# Mutating a minibinder against a saposin-like protein

The target is the saposin-like type B region 1 domain-containing protein from *Calicophoron daubneyi*.

Target sequence: MNALFAVLFIVVAAQAKPIKTNSNCDLCLETMDKVKNLILGGATEADVLEEVLYFCSKMPLKERCKAKAKDSVKDWVKAKNKFYADEACLRLKACRAC

Starting binder: SAEEELKEVIEFLKKNPKYSSEKADEMLKIAEEVYEMLKKRPRSERRKQLMYLTAFLLGRFMRRVEAGMSPNKAAEESIKKLKKIYKKLKKEQ

Predicted structure:
């Protein structure tokens, strides 16, 4: 029991990738969580892209963010429950890995 | 929270005459009815998803008005989708 619990805890901790956060990254994580709820609620690819492009317009490197969004939204909508905000924000370059 | 964000958007639109129009008022009335039906439900992922979707439809309306579309025209697209949400929720009552 204790050894299995300790192993499970270590595995969970190893799966959590640290992200160096700042205000742009925090806004991205919050926004992409909302985007996941839109996807699961039945929003279309076009609806999701519109929301992500609006987010990108607030970023310092907005054209790079928009280009990444256009390349990624189809895959995110297809991923559904496997869409993760931290991975999306790394893809958009709004967050950085530690 | 989804509930707070939807409430805040609805209240903002009520107070801001820039977004007021015959169709925008209709859109807002439907959104309020959807909000009240969802608010009465137990917390669930679906409840949260529908609140965010409703808030998104109001946000799209605002962004299109800001981009120069008339409030009546911008509201018509959101009304179509809000009515679908409303109809689903009524069937489930």
């Amino acid at each position: 029991m204790n050894a299995l619990f300790a192993v499970l805890f270590i595995v969970v901790a190893a799966q959590a990738k640290p992200i160096k956060t700042n205000s742009n990254c925090d806004l991205c994580l919050e926004t992409m969580d909302k985007v996941k709820n839109l996807i699961l609620g039945g929003a279309t690819e076009a609806d999701v892209l519109e929301e992500v492009l609006y987010f990108c317009s607030k970023m310092p490197l907005k054209e790079r963010c928009k280009a990444k969004a256009k390349d990624s939204v189809k895959d995110w909508v297809k991923a559904k429950n496997k869409f993760y905000a931290d991975e999306a924000c790394l893809r958009l370059k709004a967050c950085r890995a530690c | 929270s989804a509930e707070e964000e939807l409430k805040e958007v609805i209240e903002f639109l009520k107070k801001n005459p820039k977004y007021s129009s015959e169709k925008a008022d209709e859109m807002l009335k439907i959104a309020e009815e959807v909000y009240e039906m969802l608010k009465k439900r137990p917390r669930s992922e679906r409840r949260k998803q529908l609140m965010y979707l409703t808030a998104f439809l109001l946000g799209r309306f605002m962004r299109r008005v800001e981009a120069g579309m008339s409030p009546n025209k911008a509201a018509e697209e959101s009304i179509k989708k809000l009515k679908k949400i409303y109809k689903k929720l009524k069937k489930e009552q």

All structures and binding effects here are computed predictions, not measurements.

## Ser20Glu, Lys48Arg and Lys80Tyr

What happens when three peripheral binder residues change together? Ser20 and Lys80 have no steady target contact, and Lys48 only grazes the target's Asn37. The variant is a predicted loss. It has no reliable pose, and the sparse original contacts don't explain why.

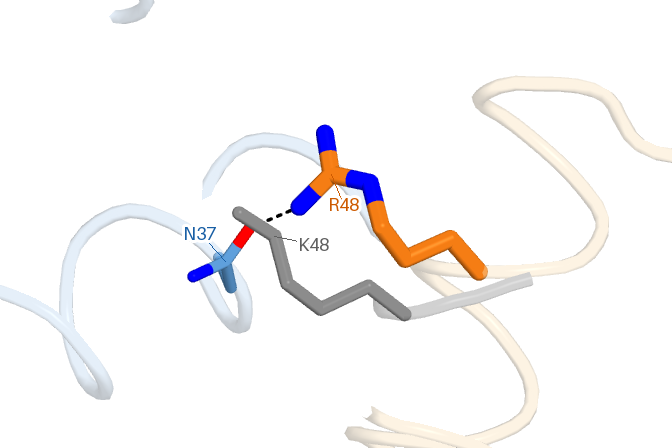
Lys48Arg near Asn37, with the old side chain gray, the new one orange and target residues blue. Dashes in these pictures mark polar contacts in a single prediction; some don't hold up in repeat predictions, and the text doesn't count them.

## Phe56Arg

Can arginine stand in for Phe56, which rests against the target's Leu38, Asp47 and Glu51? The result is a predicted loss, with no dependable binding mode. Despite the two nearby acids, this spot probably prefers a ring that can cover Leu38.

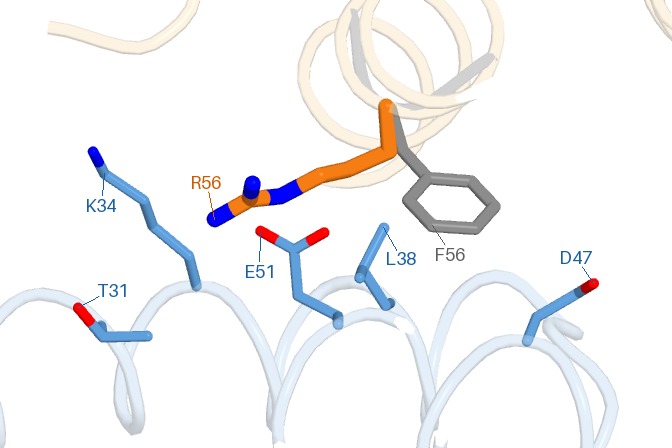
Phe56Arg overlaid on the earlier pose, with target Lys34, Leu38, Asp47 and Glu51.

## Leu53Phe, Phe56Gln and Arg60Lys

How does reworking the middle of the binder's third helix fare? Leu53 brushes the target's Leu38 and Gly41, Phe56 covers Leu38, and Arg60 forms a salt bridge with Asp47 and leans on Glu50. A predicted loss follows, and the placement becomes uncertain. Removing the Phe56 ring is a plausible cause, though the three effects can't be separated.

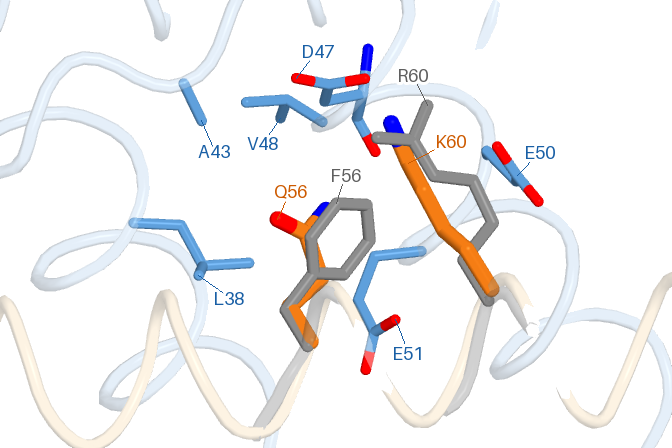
Phe56Gln and Arg60Lys overlaid on the earlier pose, near target Leu38, Asp47, Glu50 and Glu51.

## Lys81Leu

Does it matter that Lys81, on the binder's fourth helix, forms a salt bridge with the target's Asp47? Replacing it brings a predicted loss and no trustworthy pose. Leucine cannot pair with an acid, so the charge probably contributes.

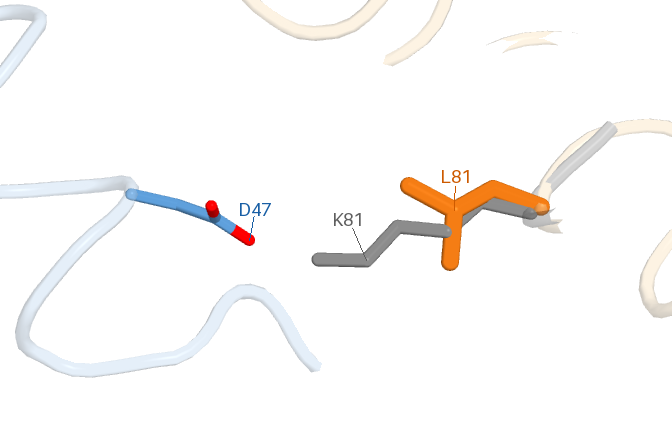
Lys81Leu overlaid on the earlier pose, beside target Asp47.

## Glu5Asp and Leu53Arg

What about shortening Glu5, the first helix's salt-bridge partner for the target's Lys34, while putting a charge at Leu53? This is a predicted loss, without a settled pose. Aspartate may fall short of Lys34, or arginine may suit the uncharged patch at Leu38 and Gly41 poorly.

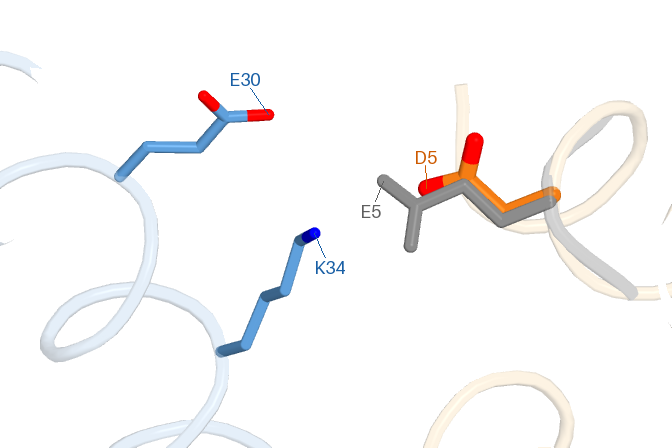
Glu5Asp overlaid on the earlier pose, near target Glu30 and Lys34.

## Tyr52Arg and Arg64His

Can the binder trade Tyr52, lying against the target's Lys34 and Asn37, and Arg64, paired with Glu50? The variant registers a predicted loss and cannot be placed reliably. Arginine might repel Lys34, while the shorter, mostly neutral histidine probably gives up the salt bridge.

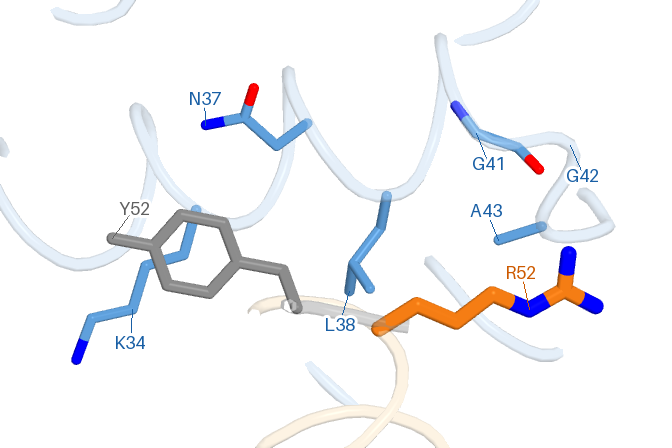
Tyr52Arg overlaid on the earlier pose, near target Lys34, Asn37 and Leu38.

## Gln49Ser and Leu53Phe

What if one side chain shrinks and another grows? Gln49 sits against the target's Asn37 and Leu40, while Leu53 only skims Leu38 and Gly41. The pair gives a large predicted gain and becomes the running best.

In a shifted pose, Ser49 keeps both neighbors and adds a hydrogen bond to Asn37. Phe53 lies across the target's Gly41, Gly42 and Ala43, and the binder's Leu50 now meets Gly41. Glycines leave backbone exposed, which probably suits a flat ring. Neither mutation earns sole credit, and Phe53 has already appeared in a predicted loss alongside different mutations.

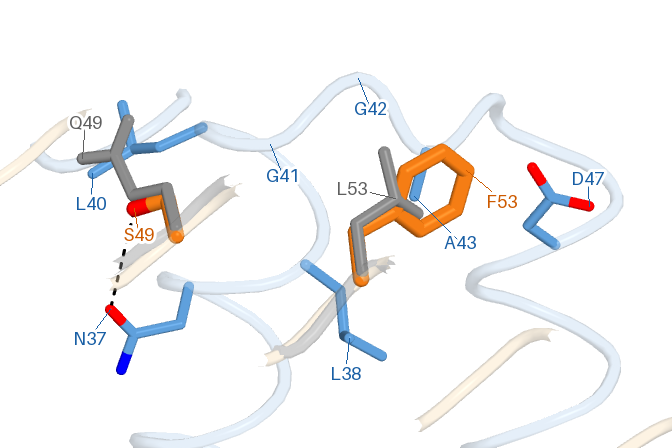
Leu53Phe and Gln49Ser, with the old binder overlaid on the new pose, near target Asn37, Leu40 and Gly41 to Ala43.

## Glu4Ile and Arg60Phe

Do hydrophobic residues suit these two positions? Glu4 grazes the target's Ala14, and Arg60 now bridges both Asp47 and Glu50. The answer is a predicted loss. The pose moves, Ile4 finds no steady partner, and Phe60 merely rests on Glu50, probably a poor exchange for two salt bridges.

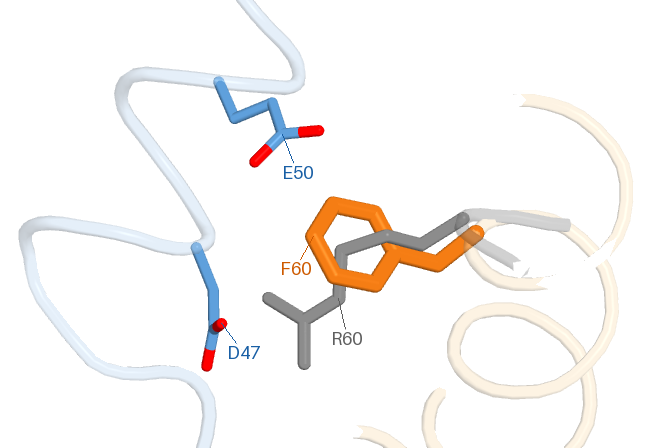
Arg60Phe beside target Asp47 and Glu50.

## Arg63Trp

Could tryptophan replace Arg63, which pairs with the target's Glu51 and lies against Tyr54? It produces a large predicted loss. The binder repositions, leaving Trp63 just brushing the target's Asn2, while Arg60 loses its packing against Glu50 and Arg64 its salt bridge there. Arg63 seems to hold this end of the helix against the acidic patch.

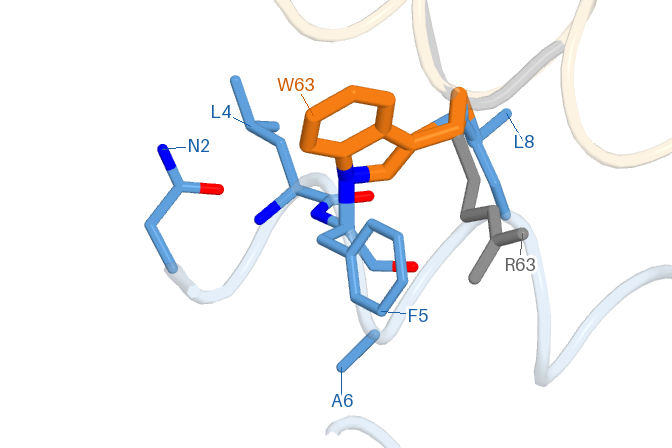
Arg63Trp, with the old binder overlaid on the new pose, near target Asn2, Leu4 and Phe5.

## Glu5Phe and Glu8Leu

What does a greasier first helix do? Glu5 touches the target's Val11 and bridges to Lys34, while Glu8 skims Val11. The outcome is a predicted loss. Neither new residue holds a steady contact in the altered pose, and Arg60 stops leaning on Glu50. The missing Lys34 salt bridge may contribute.

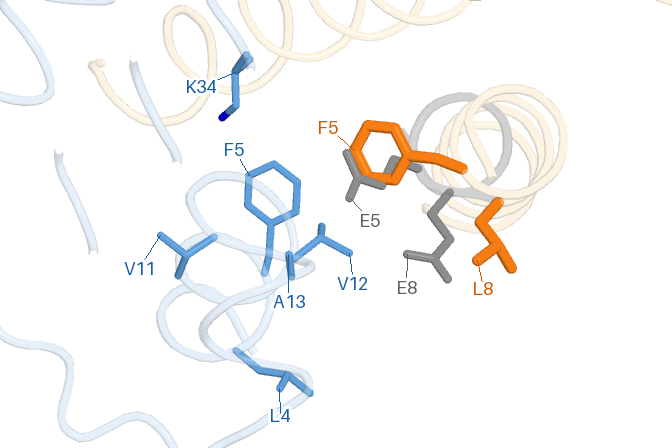
Glu5Phe and Glu8Leu near target Val11 and Lys34.

## Glu5Leu

And if Glu5 alone changes, from its place by the target's Val11 and Lys34? That too is a predicted loss. The pose shifts and Leu5 reaches the target's Phe9, which apparently doesn't repay the salt bridge.

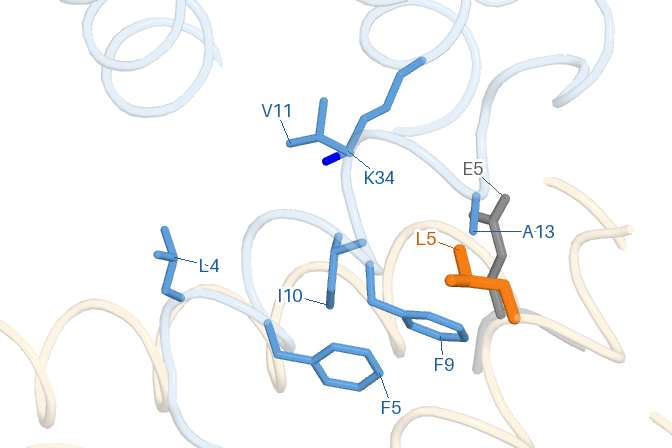
Glu5Leu near target Phe9, Val11 and Lys34.

## Phe56Asp

Can an acid take Phe56's place against the target's Leu38, Asp47 and Glu51? This variant comes out as a predicted loss. Asp56 bridges to Lys34 and still touches Leu38, but sits near the like-charged Glu51. As the pose adjusts, Phe53 trades Gly41 for Leu38 and Arg60 gains contacts with Asp47. With arginine also unfavorable here, the ring's broad, neutral surface is probably what counts.

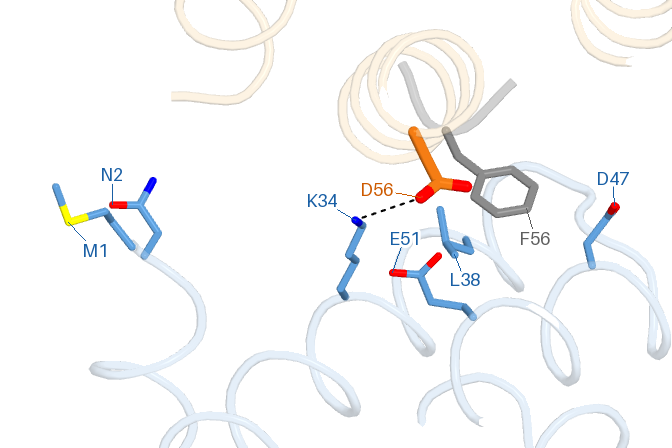
Phe56Asp among target Lys34, Leu38, Asp47 and Glu51.

## Glu45Trp, Tyr52Phe and Ala55Ser

How do three mutations along the third helix play out? Glu45 contacts the target's Leu40, Tyr52 contacts Asn37, and Ala55 has no steady partner. Together they yield a predicted loss. In the shifted pose, Phe52 keeps Asn37, Ser55 remains unengaged, and Trp45 only grazes Asn37. Losing the Leu40 contact is one possible reason.

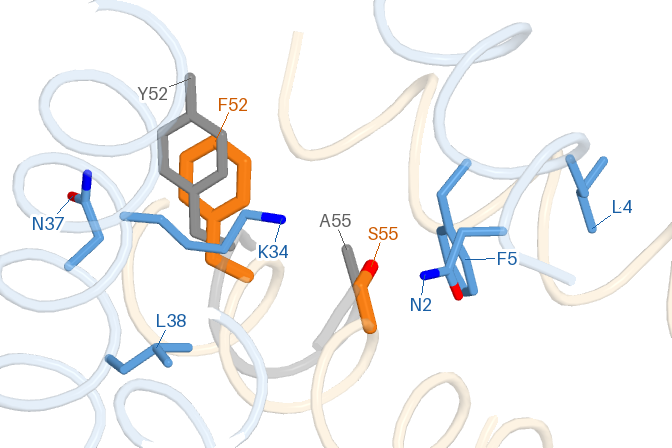
Tyr52Phe and Ala55Ser near target Lys34, Asn37 and Leu38.

## Glu4Lys

What does reversing the charge do at Glu4, which scarcely reaches the target's Ala14? It delivers a predicted gain, and Lys4 joins the running best. The pose shifts, but Lys4 has no steady target partner, so the contacts don't explain the result.

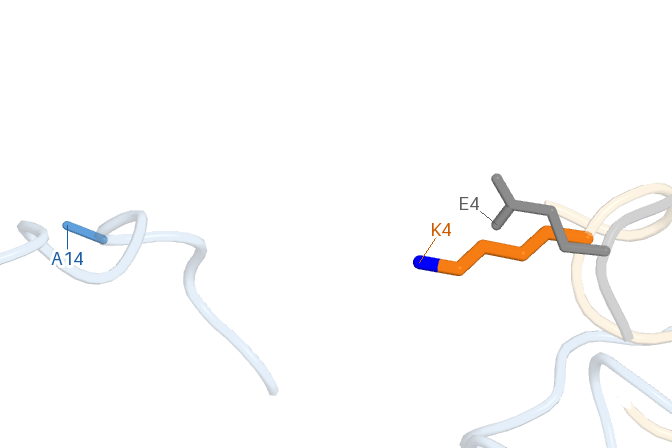
Glu4Lys near target Ala14.

## Arg41Met, Arg60Gln and Arg63Trp

Can the binder spare three arginines? Arg41, in a loop, has no steady target contact; Arg60 bridges the target's Asp47 and Glu50, and Arg63 engages Glu51 and Tyr54. A large predicted loss results. In the new pose, Met41 stays unengaged, Gln60 hydrogen-bonds to Asp47 and Glu50, and Trp63 lies against the target's Leu4. Trp63 is the likeliest cause, given its effect alone.

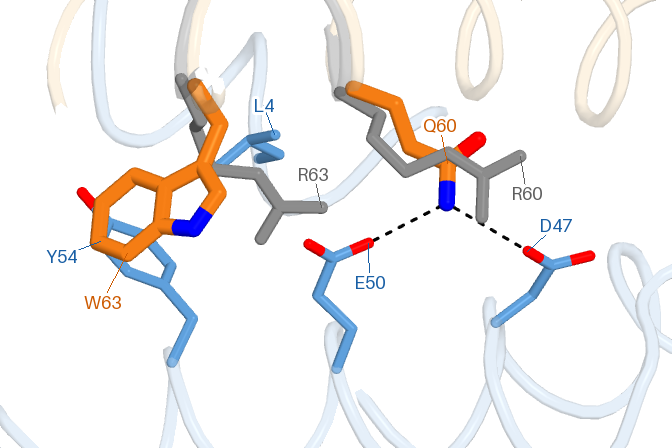
Arg63Trp and Arg60Gln, with the old binder overlaid on the new pose, near target Leu4, Asp47, Glu50 and Tyr54.

## Arg41Met, Glu45Pro and Phe53Arg

What if the unengaged Arg41 changes along with Glu45, now skimming the target's Asn37, and Phe53, covering Gly41 to Ala43? The variant suffers a large predicted loss and has no credible pose. Arginine probably fits the glycine loop poorly, and proline may also disturb the helix.

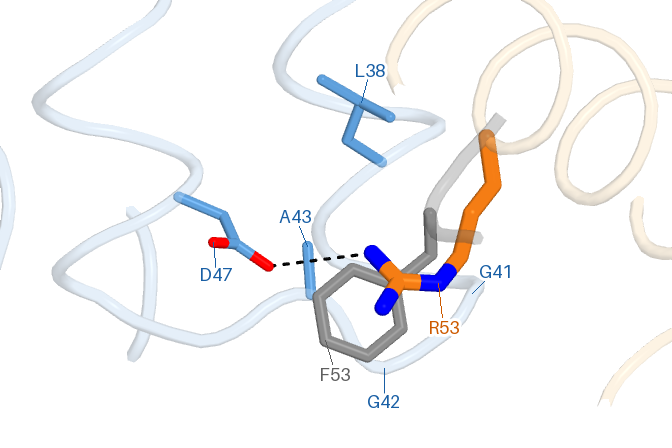
Phe53Arg beside target Gly41, Gly42 and Ala43.

## Glu45His, Lys48Thr and Phe53Leu

Is leucine enough where Phe53 covers the target's glycine loop, when Glu45 and Lys48, both grazing Asn37, also change? Here the verdict is a large predicted loss. Leu53 reaches only Ala43, His45 has no steady contact, Thr48 still grazes Asn37, and Ser49 no longer nestles against it. Reduced coverage of the loop is the likely reason, though it isn't isolated.

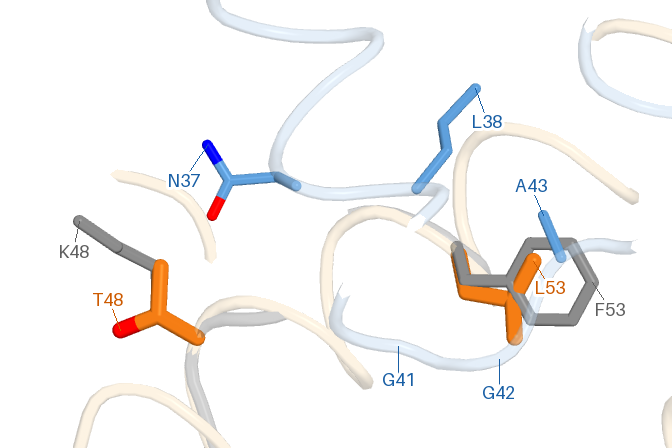
Phe53Leu and Lys48Thr, with the old binder overlaid on the new pose, near target Asn37 and Gly41 to Ala43.

## Gly59Gln, Arg60Gln and Met69Lys

What do two glutamines and a loop lysine bring? Gly59 and Met69 have no steady target contacts, while Arg60 bridges the target's Asp47 and Glu50. The combination is a predicted gain and becomes the running best.

Gln59 hydrogen-bonds to the target's Lys34, Gln60 hydrogen-bonds to both acids, and Lys69 stays unengaged. Arg63 adds a salt bridge to Glu50, and the binder's Glu77 no longer sits near the like-charged Asp47. The richer polar network may explain the gain, but no mutation is isolated.

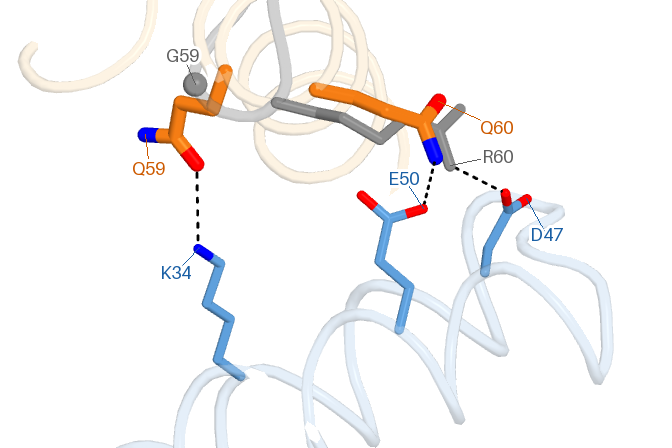
Arg60Gln and Gly59Gln with target Lys34, Asp47 and Glu50.

## What this target wants from a binder

The best design carries Glu4Lys, Gln49Ser, Leu53Phe, Gly59Gln, Arg60Gln and Met69Lys. It shows a large predicted gain over the start, with a confidently modelled interface.

Final binder: SAEKELKEVIEFLKKNPKYSSEKADEMLKIAEEVYEMLKKRPRSERRKSLMYFTAFLLQQFMRRVEAGKSPNKAAEESIKKLKKIYKKLKKEQ

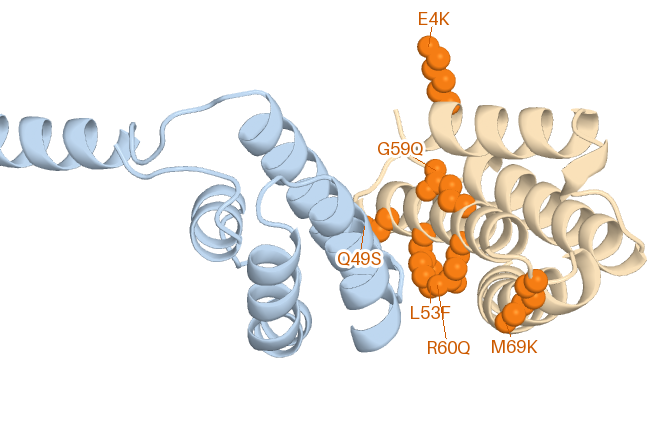
The final complex, with the target pale blue, the binder pale orange and side chains that differ from the start as orange spheres.

The predictions favor an interface carried by the binder's third helix. At one end, a small polar Ser49 bonds to the target's Asn37, with Tyr52 alongside and Leu50 against Gly41. In the middle they favor aromatic rings: Phe53 over the glycine loop and Phe56 over Leu38.

Beyond these, they favor hydrogen-bond donors and positive charges facing the target's Asp47, Glu50 and Glu51, supplied by Gln60, Arg63, Arg64 and the fourth helix's Lys81. Gln59 offers the target's Lys34 a neutral partner.

They disfavor charges at binder positions 53 and 56, hydrophobic replacements at 5, 60 and 81, and especially tryptophan at 63, although the evidence at 53 and 60 comes only from combined mutations.